User: The target is a DUF2513 domain-containing protein from Alphaproteobacteria: MKRDDDLIRCLLLKMEESEYSDYVCSLTIGSEPEEEREYFHLQLLSDAGYVLETGHHSGVFRLTNQGYDYLNTIRDGEIWNKTKVAAKGVGGGTFEIIKDIATAYIKAELKLRLGLDL

The starting design is an antibody Fv: VH: QVQLVQSGAEVKKPGASVKVSCKASGYTFTNYPMHWVRQAPGQGLEWMGYIDSKRGRIKYNEKFKGKATMTSDTSASTAYMELSSLRSDDTAVYYCARSLNAHSAMNYWGQGTTVTVSS VL: DIVMTQSPSTLSASVGDRVTITCKASQSIIYALAWYQQKPGKAPKLLISDAYKLVSGVPSRFSGSGSGTEFTLTISSLQPDDFATYFCQQHLKETQTFGQGTKLEIK

In silico complex, binder last:
């Protein structure tokens, strides 16, 4: 199953949008393909420290501060689109590479808009 | 097989109340939120809210706060939606629908329950 | 609330036609958009979730596209069974909202 970075961004935004601190994705025997795909991406986010499953195989996840900080780099749709194009141009990217590319675009935007040289 | 079976049609007078049931089968009831969706005659779909029975969470569309009350009986795998102080503009088909979570599309729907409010 | 606006409200077409229905969101929903088909007297049926993910068992002539605020549902070759009302729905926020619907009628 390939990592879908658009799905990851959407999951992080959904978690932030919830009025509760958790996100539910229960995986059971006979689960639908969409459930398996979503759970897989939550596991990838967990491996990266961006979400935390709050019990052993509970299907209950919370957004970590690291995950929130990652989301902040890729939140903006124009930044995200530019980041995806740039990452594809170098053969794809790790979360760290995606974050670095997105951060570079954010810094360029701040320089253009506010004259900040970060 | 996932199945949602709703209670039968209801005819009520203004001022009465009605409780619509939705019995779920073919999955673990508490693992998935149940939504309620209204469709007035000739109109579109309108989301009323959801209940997450496992976590005891209920979210109402602001429009239906005070009108609708959502509950569940987890031992019977059944969700309920009660409408109070019925008016003629509450006449509609009421659907229950299941999603994977509160941020997912509704992938299974009940057959609908027609509630008619007339004097 | 995120307002979902569909166009057109009514669409007349013939069997074999390629048809496109548009849905606009009042703010970005990324790609958290679903499409439903509803026939008279029946419950809605989920066709597509996450803008482009075809639900298992739905014919491949249905496809979805778009992201952000503009989305389309396309039926590549209209069949008699496809005359129905179509609704879009955002599922980014917990407070979910539907478009007003597009009625697809036989010409």
């Amino acid at each position: 199953m390939k990592r879908d970075d658009d799905l990851i961004r959407c999951l992080l935004l959904k978690m932030e949008e919830s009025e509760y601190s958790d996100y539910v994705c229960s995986l059971t025997i006979g689960s639908e393909p969409e459930e398996e795909r979503e759970y897989f991406h939550l596991q990838l986010l967990s491996d990266a420290g961006y979400v935390l499953e709050t019990g052993h195989h509970s299907g209950v996840f919370r957004l970590t501060n690291q995950g929130y900080d990652y989301l902040n780099t890729i939140r903006d749709g124009e930044i995200w689109n530019k980041t995806k194009v740039a990452a594809k141009g170098v053969g794809g990217g790790t979360f760290e590479i995606i974050k670095d590319i997105a951060t570079a675009y954010i810094k360029a935007e701040l320089k253009l808009r506010l004259g900040l040289d970060l | 097989q996932v199945q949602l079976v709703q209670s039968g049609a209801e005819v009520k007078k203004p001022g009465a109340s009605v409780k619509v049931s939705c019995k779920a089968s073919g999955y673990t009831f508490t693992n998935y939120p149940m939504h309620w969706v209204r469709q007035a005659p000739g109109q579109g779909l309108e989301w009323m809210g959801y209940i997450d029975s496992k976590r005891g969470r209920i979210k109402y569309n602001e429009k239906f706060k005070g009108k609708a009350t959502m509950t569940s009986d987890t031992s019977a795998s059944t969700a309920y939606m009660e409408l109070s102080s019925l008016r003629s503009d509450d006449t509609a088909v009421y659907y229950c629908a299941r999603s994977l979570n509160a941020h997912s599309a509704m992938n299974y729907w009940g057959q609908g329950t027609t509630v008619t409010v007339s004097s | 609330d995120i307002v979902m606006t569909q166009s057109p409200s009514t669409l007349s077409a013939s069997v074999g036609d390629r048809v496109t229905i548009t849905c606009k969101a009042s703010q970005s929903i990324i790609y958290a958009l679903a499409w439903y088909q509803q026939k008279p007297g029946k419950a809605p049926k989920l066709l597509i979730s996450d803008a482009y993910k075809l639900v298992s068992g739905v014919p491949s002539r249905f496809s979805g596209s778009g992201s952000g605020t503009e989305f389309t549902l396309t039926i590549s070759s209209l069949q008699p069974d496809d005359f129905a009302t179509y609704f879009c729905q955002q599922h980014l926020k917990e407070t979910q909202t539907f478009g007003q619907g597009t009625k697809l009628e036989i010409k």

How does it sit on the target?

Reply: All structures and binding effects here are computed, and none has been checked by experiment. Numbering is sequential along each chain. Binder residues carry HC (heavy chain) or LC (light chain), and unprefixed residues are the target's.

The site is rich in acidic residues. HC Arg55 and HC Arg57 form salt bridges with Asp22, HC Lys59 with Glu19, and HC Arg98 with Glu32. HC Asn101 and HC His103 lie against Tyr23, while the light chain covers the helix bearing Cys10, Leu13 and Lys14. This design is the first incumbent, against which changes are judged.

User: What happens in the first round, with HC Asn31Arg, HC Arg55Gln, HC Tyr108Thr and LC Ser49Gly?

Reply: Computed binding goes down. HC Arg55 pairs with Asp22 in the incumbent and HC Tyr108 hydrogen-bonds to Glu32, while the other two positions only graze the target. Losing those bonds may matter, but the variant has no reliable pose, and no single change can be blamed.

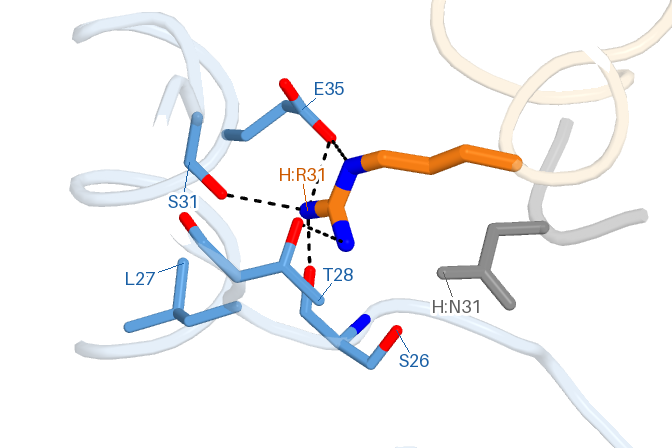
HC Asn31Arg, with the old side chain gray, the new one orange, and target residues including Ser26 and Thr28 blue. Throughout, dashed lines are the polar contacts of just the one model drawn; a bond that most other predictions lack is treated as absent in the text.

User: And LC Lys93His?

Reply: Computed binding holds about level. Histidine rests against Glu17 where lysine makes a salt bridge, so that charge pair seems dispensable.

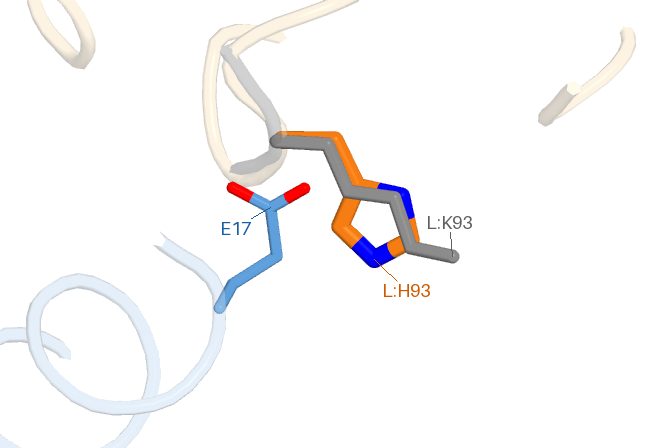
LC Lys93His beside target Glu17.

User: What about HC Ile58Glu with HC Arg98Gly?

Reply: The pair sends computed binding down. HC Ile58 only brushes Tyr20, whereas HC Arg98 bridges to Glu32. The new pose is uncertain, but a more negative binder plausibly suits this acidic surface less.

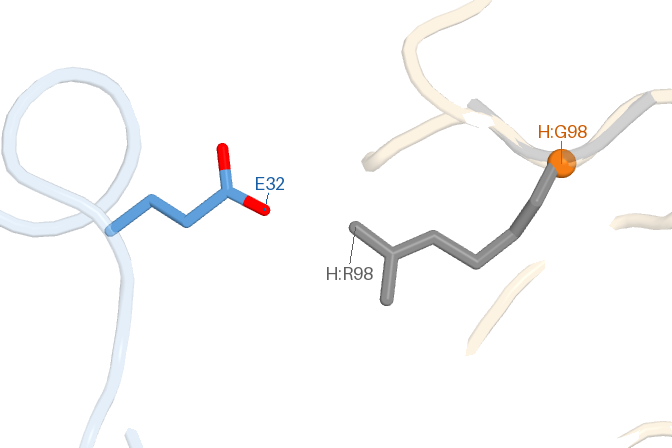
HC Arg98Gly near target Glu32, with the variant laid onto the earlier design's pose.

User: Does HC Tyr108Phe matter?

Reply: Computed binding stays much the same. Without the hydroxyl, the hydrogen bond to Glu32 disappears and the ring hardly reaches it, suggesting that this bond contributes little.

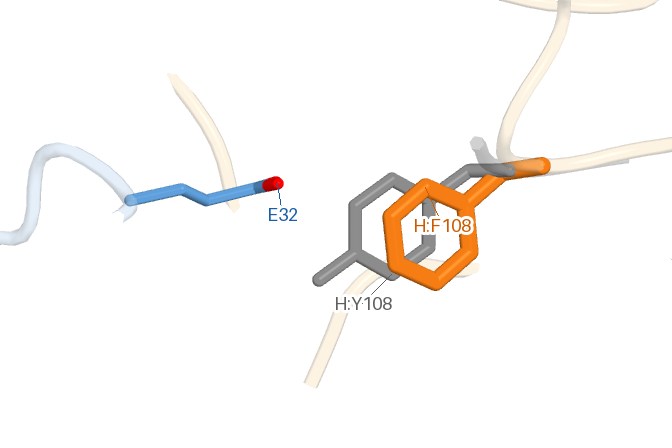
HC Tyr108Phe beside target Glu32.

User: How about LC Ser49His?

Reply: There is no clear shift in computed binding. This framework position gains fuller contact with Glu34, but HC Tyr108 lets go of Glu32. The start remains the incumbent.

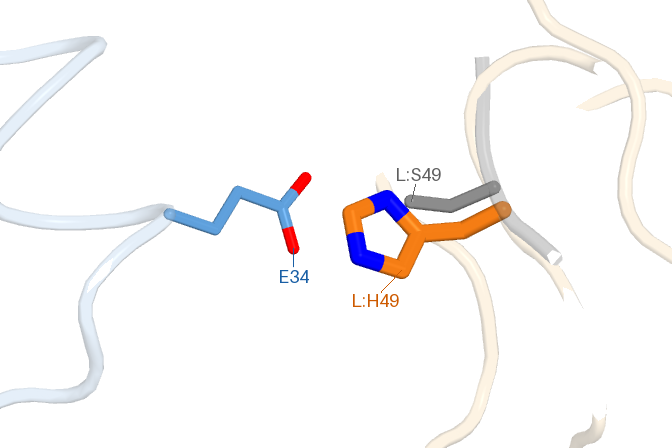
LC Ser49His beside target Glu34.

User: What does LC Lys53Tyr do?

Reply: Computed binding goes up, making this the incumbent. Lysine holds a positive charge close to Arg37, whereas tyrosine lies against both Arg37 and Glu34. Replacing repulsion with aromatic packing probably outweighs the links to Glu32 that HC Arg98 and HC Asn107 lose.

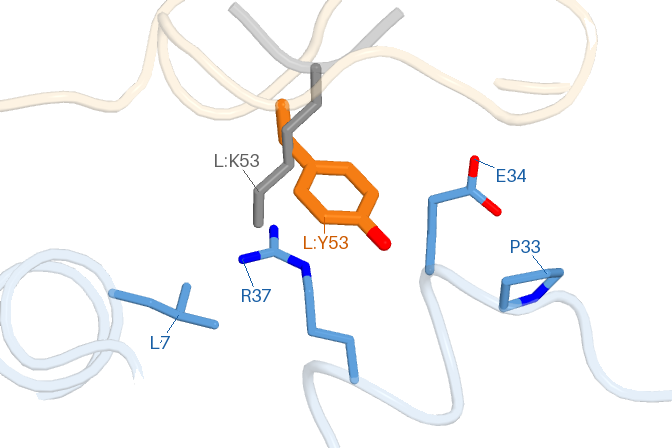
LC Lys53Tyr with target Glu34 and Arg37.

User: And HC Arg57Tyr?

Reply: Here computed binding goes down. Arginine rests on Tyr20 and pairs with Asp22. Tyrosine cannot supply that charge, a likely cause, though its own placement is unresolved.

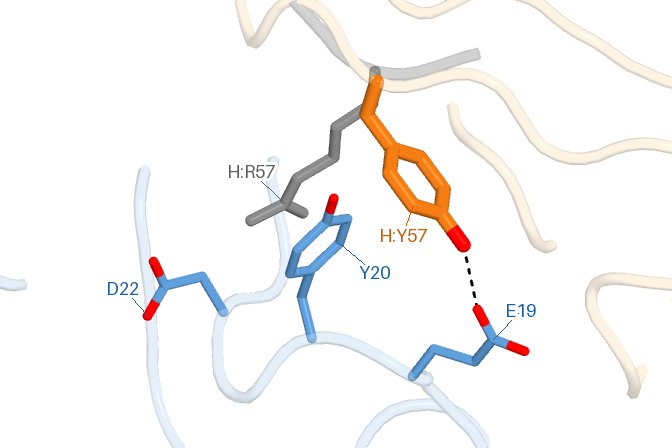
HC Arg57Tyr with target Glu19, Tyr20 and Asp22.

User: What comes of HC Leu100Ile plus HC Asn101Lys?

Reply: Computed binding goes down sharply. In the incumbent, HC Leu100 touches Glu35, and HC Asn101 hydrogen-bonds to Tyr23 and the Val24 backbone. A long lysine may not fit where the short amide does, but no dependable pose emerges, and either change could contribute.

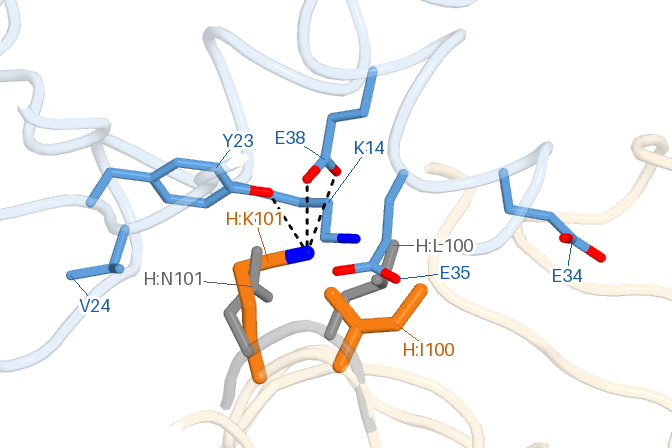
HC Asn101Lys and HC Leu100Ile with target Tyr23, Val24 and Glu35.

User: How does LC His91Trp fare?

Reply: It takes computed binding far down. Histidine only skims Lys14, so lost contacts do not explain this. Tryptophan may be too bulky, though there is no trustworthy pose to confirm it.

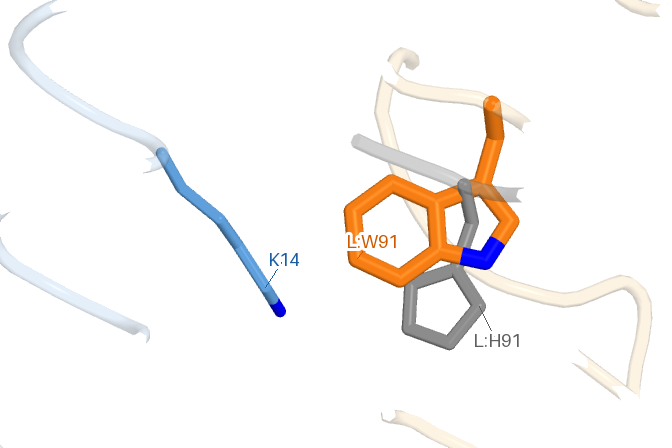
LC His91Trp beside target Lys14.

User: And HC Arg55Asp with HC Asn101Leu?

Reply: Computed binding again goes down steeply. Aspartate puts a negative charge where arginine pairs with Asp22, and leucine lacks the amide for bonding to Tyr23 and Val24. Both are plausible costs, but the modeled placement is unreliable.

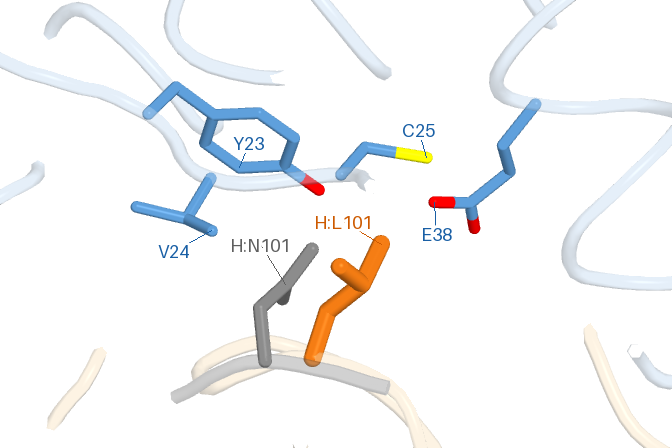
HC Asn101Leu with target Tyr23, Val24, Cys25 and Glu38.

User: What about HC Asn31Tyr?

Reply: Computed binding is essentially unchanged. Tyrosine keeps the contact with Ser26 and also reaches Thr28, with no evident benefit, so the incumbent stays.

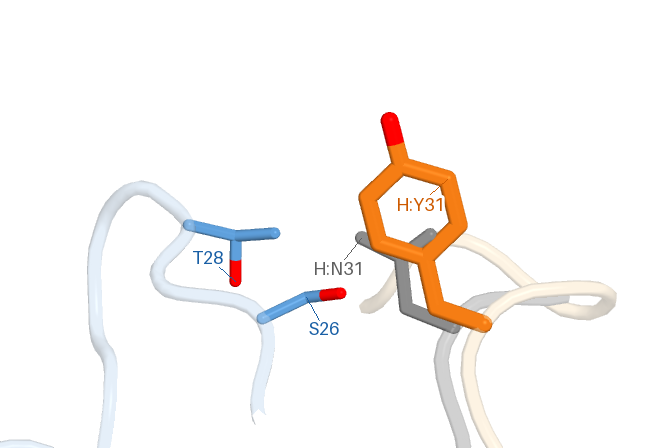
HC Asn31Tyr with target Ser26 and Thr28.

User: How does the round with HC His103Phe and LC Val55Arg go?

Reply: Computed binding goes up, and both changes enter the incumbent. Phenylalanine keeps histidine's contacts with Lys14, Ser18 and Tyr23. Arginine bridges to Glu32 and Glu34, where valine scarcely reaches Glu34. Elsewhere, HC Arg98 and HC Asn107 regain Glu32, while HC Arg55 loses Asp22. The new charge pairs may help, but the two changes are not separated.

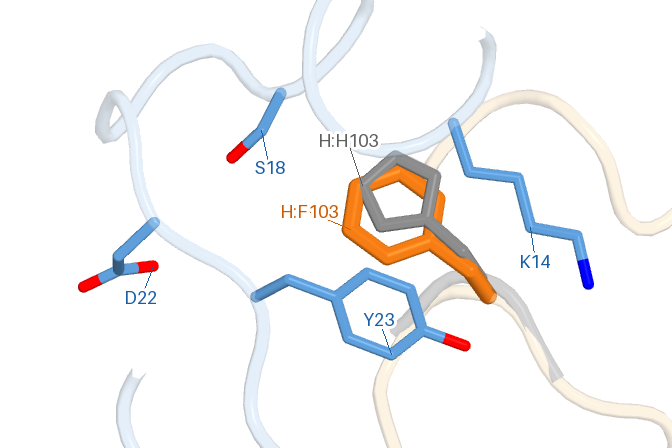
HC His103Phe with target Lys14, Ser18 and Tyr23.

User: What about HC Tyr32Met, HC Arg55Trp, HC Leu100Asn and LC Ile30Gln?

Reply: Together they bring computed binding down. HC Met32 touches Thr28, giving up tyrosine's hydrogen bond to Glu35. HC Trp55 adds contact with Val60, HC Asn100 bonds to Glu35 but leaves Glu34, and LC Gln30 adds Cys10. HC Arg98 and HC Asn107 also lose Glu32. The contacts do not single out a cause.

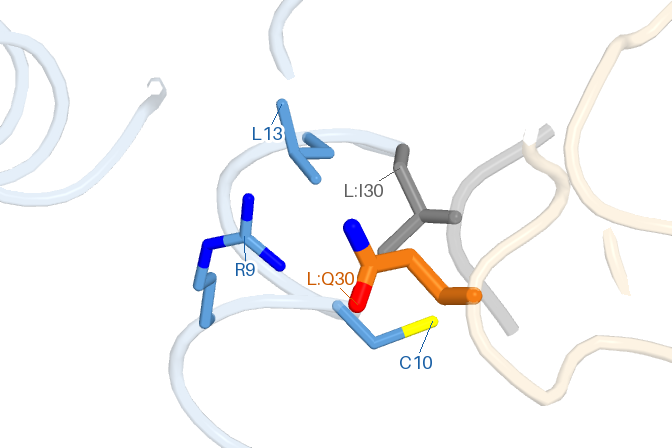
LC Ile30Gln with target Arg9, Cys10 and Leu13.

User: And HC Lys59Ala with LC Ser49Asp?

Reply: Computed binding goes down a long way. Alanine removes the salt bridge to Glu19, and neither new side chain keeps a stable contact. HC Arg57 switches from Asp22 to Glu19. The missing lysine and an added acid near Glu34 could both hurt.

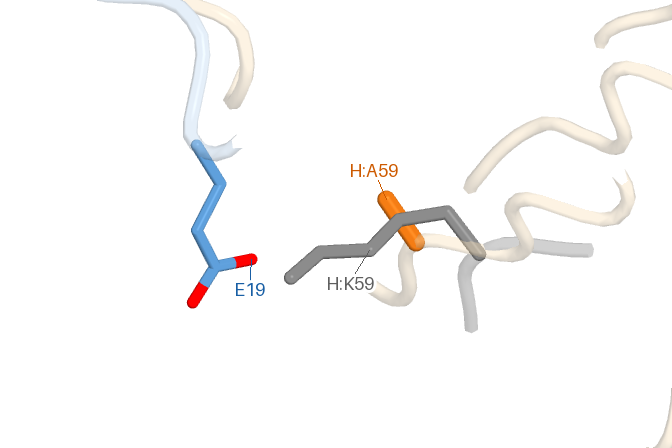
HC Lys59Ala beside target Glu19.

User: What does LC Tyr31Ile do?

Reply: Computed binding goes up by a large margin, giving a new incumbent. Tyrosine by now touches only Asp6, while isoleucine meets both Asp6 and Cys10, and LC His91 gains a hydrogen bond to Lys14. A compact hydrophobic side chain seems to fit this helix better, despite some lost links to Glu32 and Glu34.

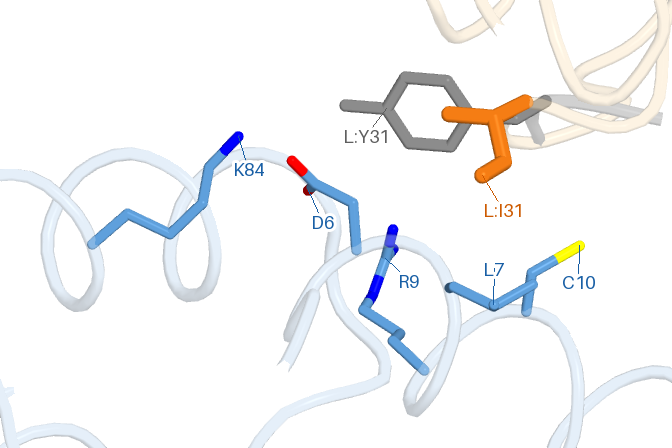
LC Tyr31Ile with target Asp6, Leu7 and Cys10.

User: How about HC Tyr108Lys with LC Lys93His?

Reply: Computed binding stays about level, so neither is kept. HC Lys108 replaces a hydrogen bond to Glu32 with a salt bridge, while LC His93 trades the bridge to Glu17 for simple contact. Both positions appear fairly tolerant.

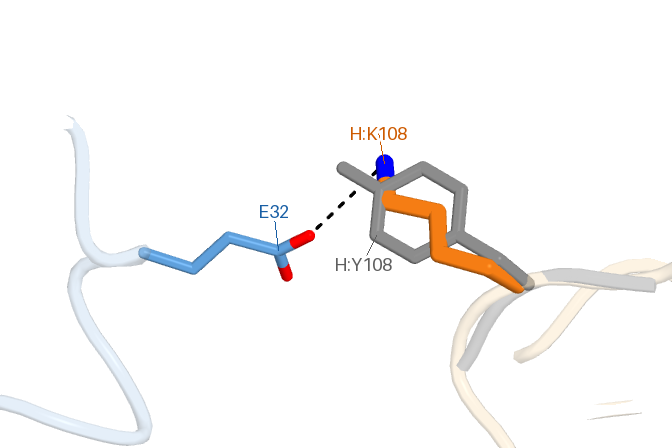
HC Tyr108Lys beside target Glu32.

User: And HC Pro33Phe, HC Phe103His, LC Ile30Ala and LC Leu92Phe?

Reply: With these, computed binding goes up, and all are carried forward. HC Phe33 reaches Val24, where proline has no lasting contact. LC Phe92 lies across Leu13, Lys14 and Glu17, whereas leucine only grazes the latter two. LC Ala30 keeps Cys10 but releases Leu13, perhaps making room for that ring, and HC His103 retains phenylalanine's contacts. Added packing is a likely reason, though the credit belongs to the set.

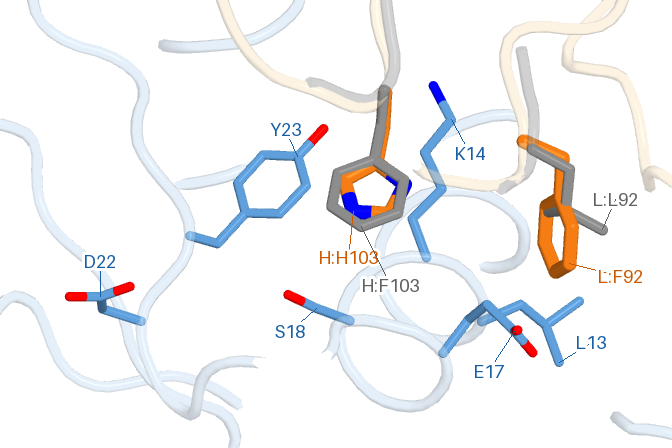
HC Phe103His and LC Leu92Phe with target Leu13, Lys14, Glu17 and Tyr23.

User: Which design is best overall?

Reply: The incumbent from that round: VH: QVQLVQSGAEVKKPGASVKVSCKASGYTFTNYFMHWVRQAPGQGLEWMGYIDSKRGRIKYNEKFKGKATMTSDTSASTAYMELSSLRSDDTAVYYCARSLNAHSAMNYWGQGTTVTVSS VL: DIVMTQSPSTLSASVGDRVTITCKASQSIAIALAWYQQKPGKAPKLLISDAYYLRSGVPSRFSGSGSGTEFTLTISSLQPDDFATYFCQQHFKETQTFGQGTKLEIK

Its computed binding is far above the start's, and its interface is predicted with confidence. It carries HC Pro33Phe, LC Ile30Ala, LC Tyr31Ile, LC Lys53Tyr, LC Val55Arg and LC Leu92Phe.

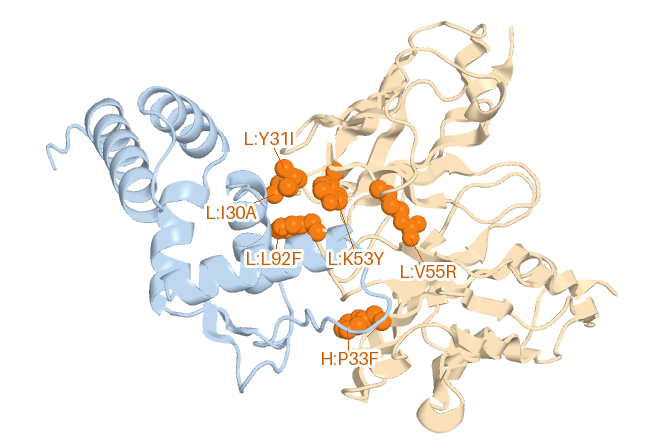
The whole final complex, with the target pale blue, the binder pale orange, and side chains that differ from the start as orange spheres.

User: So what does this target want from a binder?

Reply: The predictions favor close packing on its helices and positive charges facing its acidic loops. The clearest evidence, from single changes, supports compact, hydrophobic LC Ile31 against Asp6 and Cys10, neutral, aromatic LC Tyr53 against Arg37, and positive HC Arg57 at Asp22.

Grouped changes give less direct support to HC Lys59 at Glu19, LC Arg55 at Glu32, HC Tyr32 and HC Leu100 at Glu35, and the small amide of HC Asn101 at the Val24 backbone. The same holds for the rings of HC Phe33 on Val24 and LC Phe92 over Leu13 and Lys14.

The predictions disfavor tryptophan in place of LC His91, and combinations that replace HC Asn101 or add acids while removing positive charges. Extra contact alone, as with HC Tyr31 or LC His49, is not enough to raise computed binding.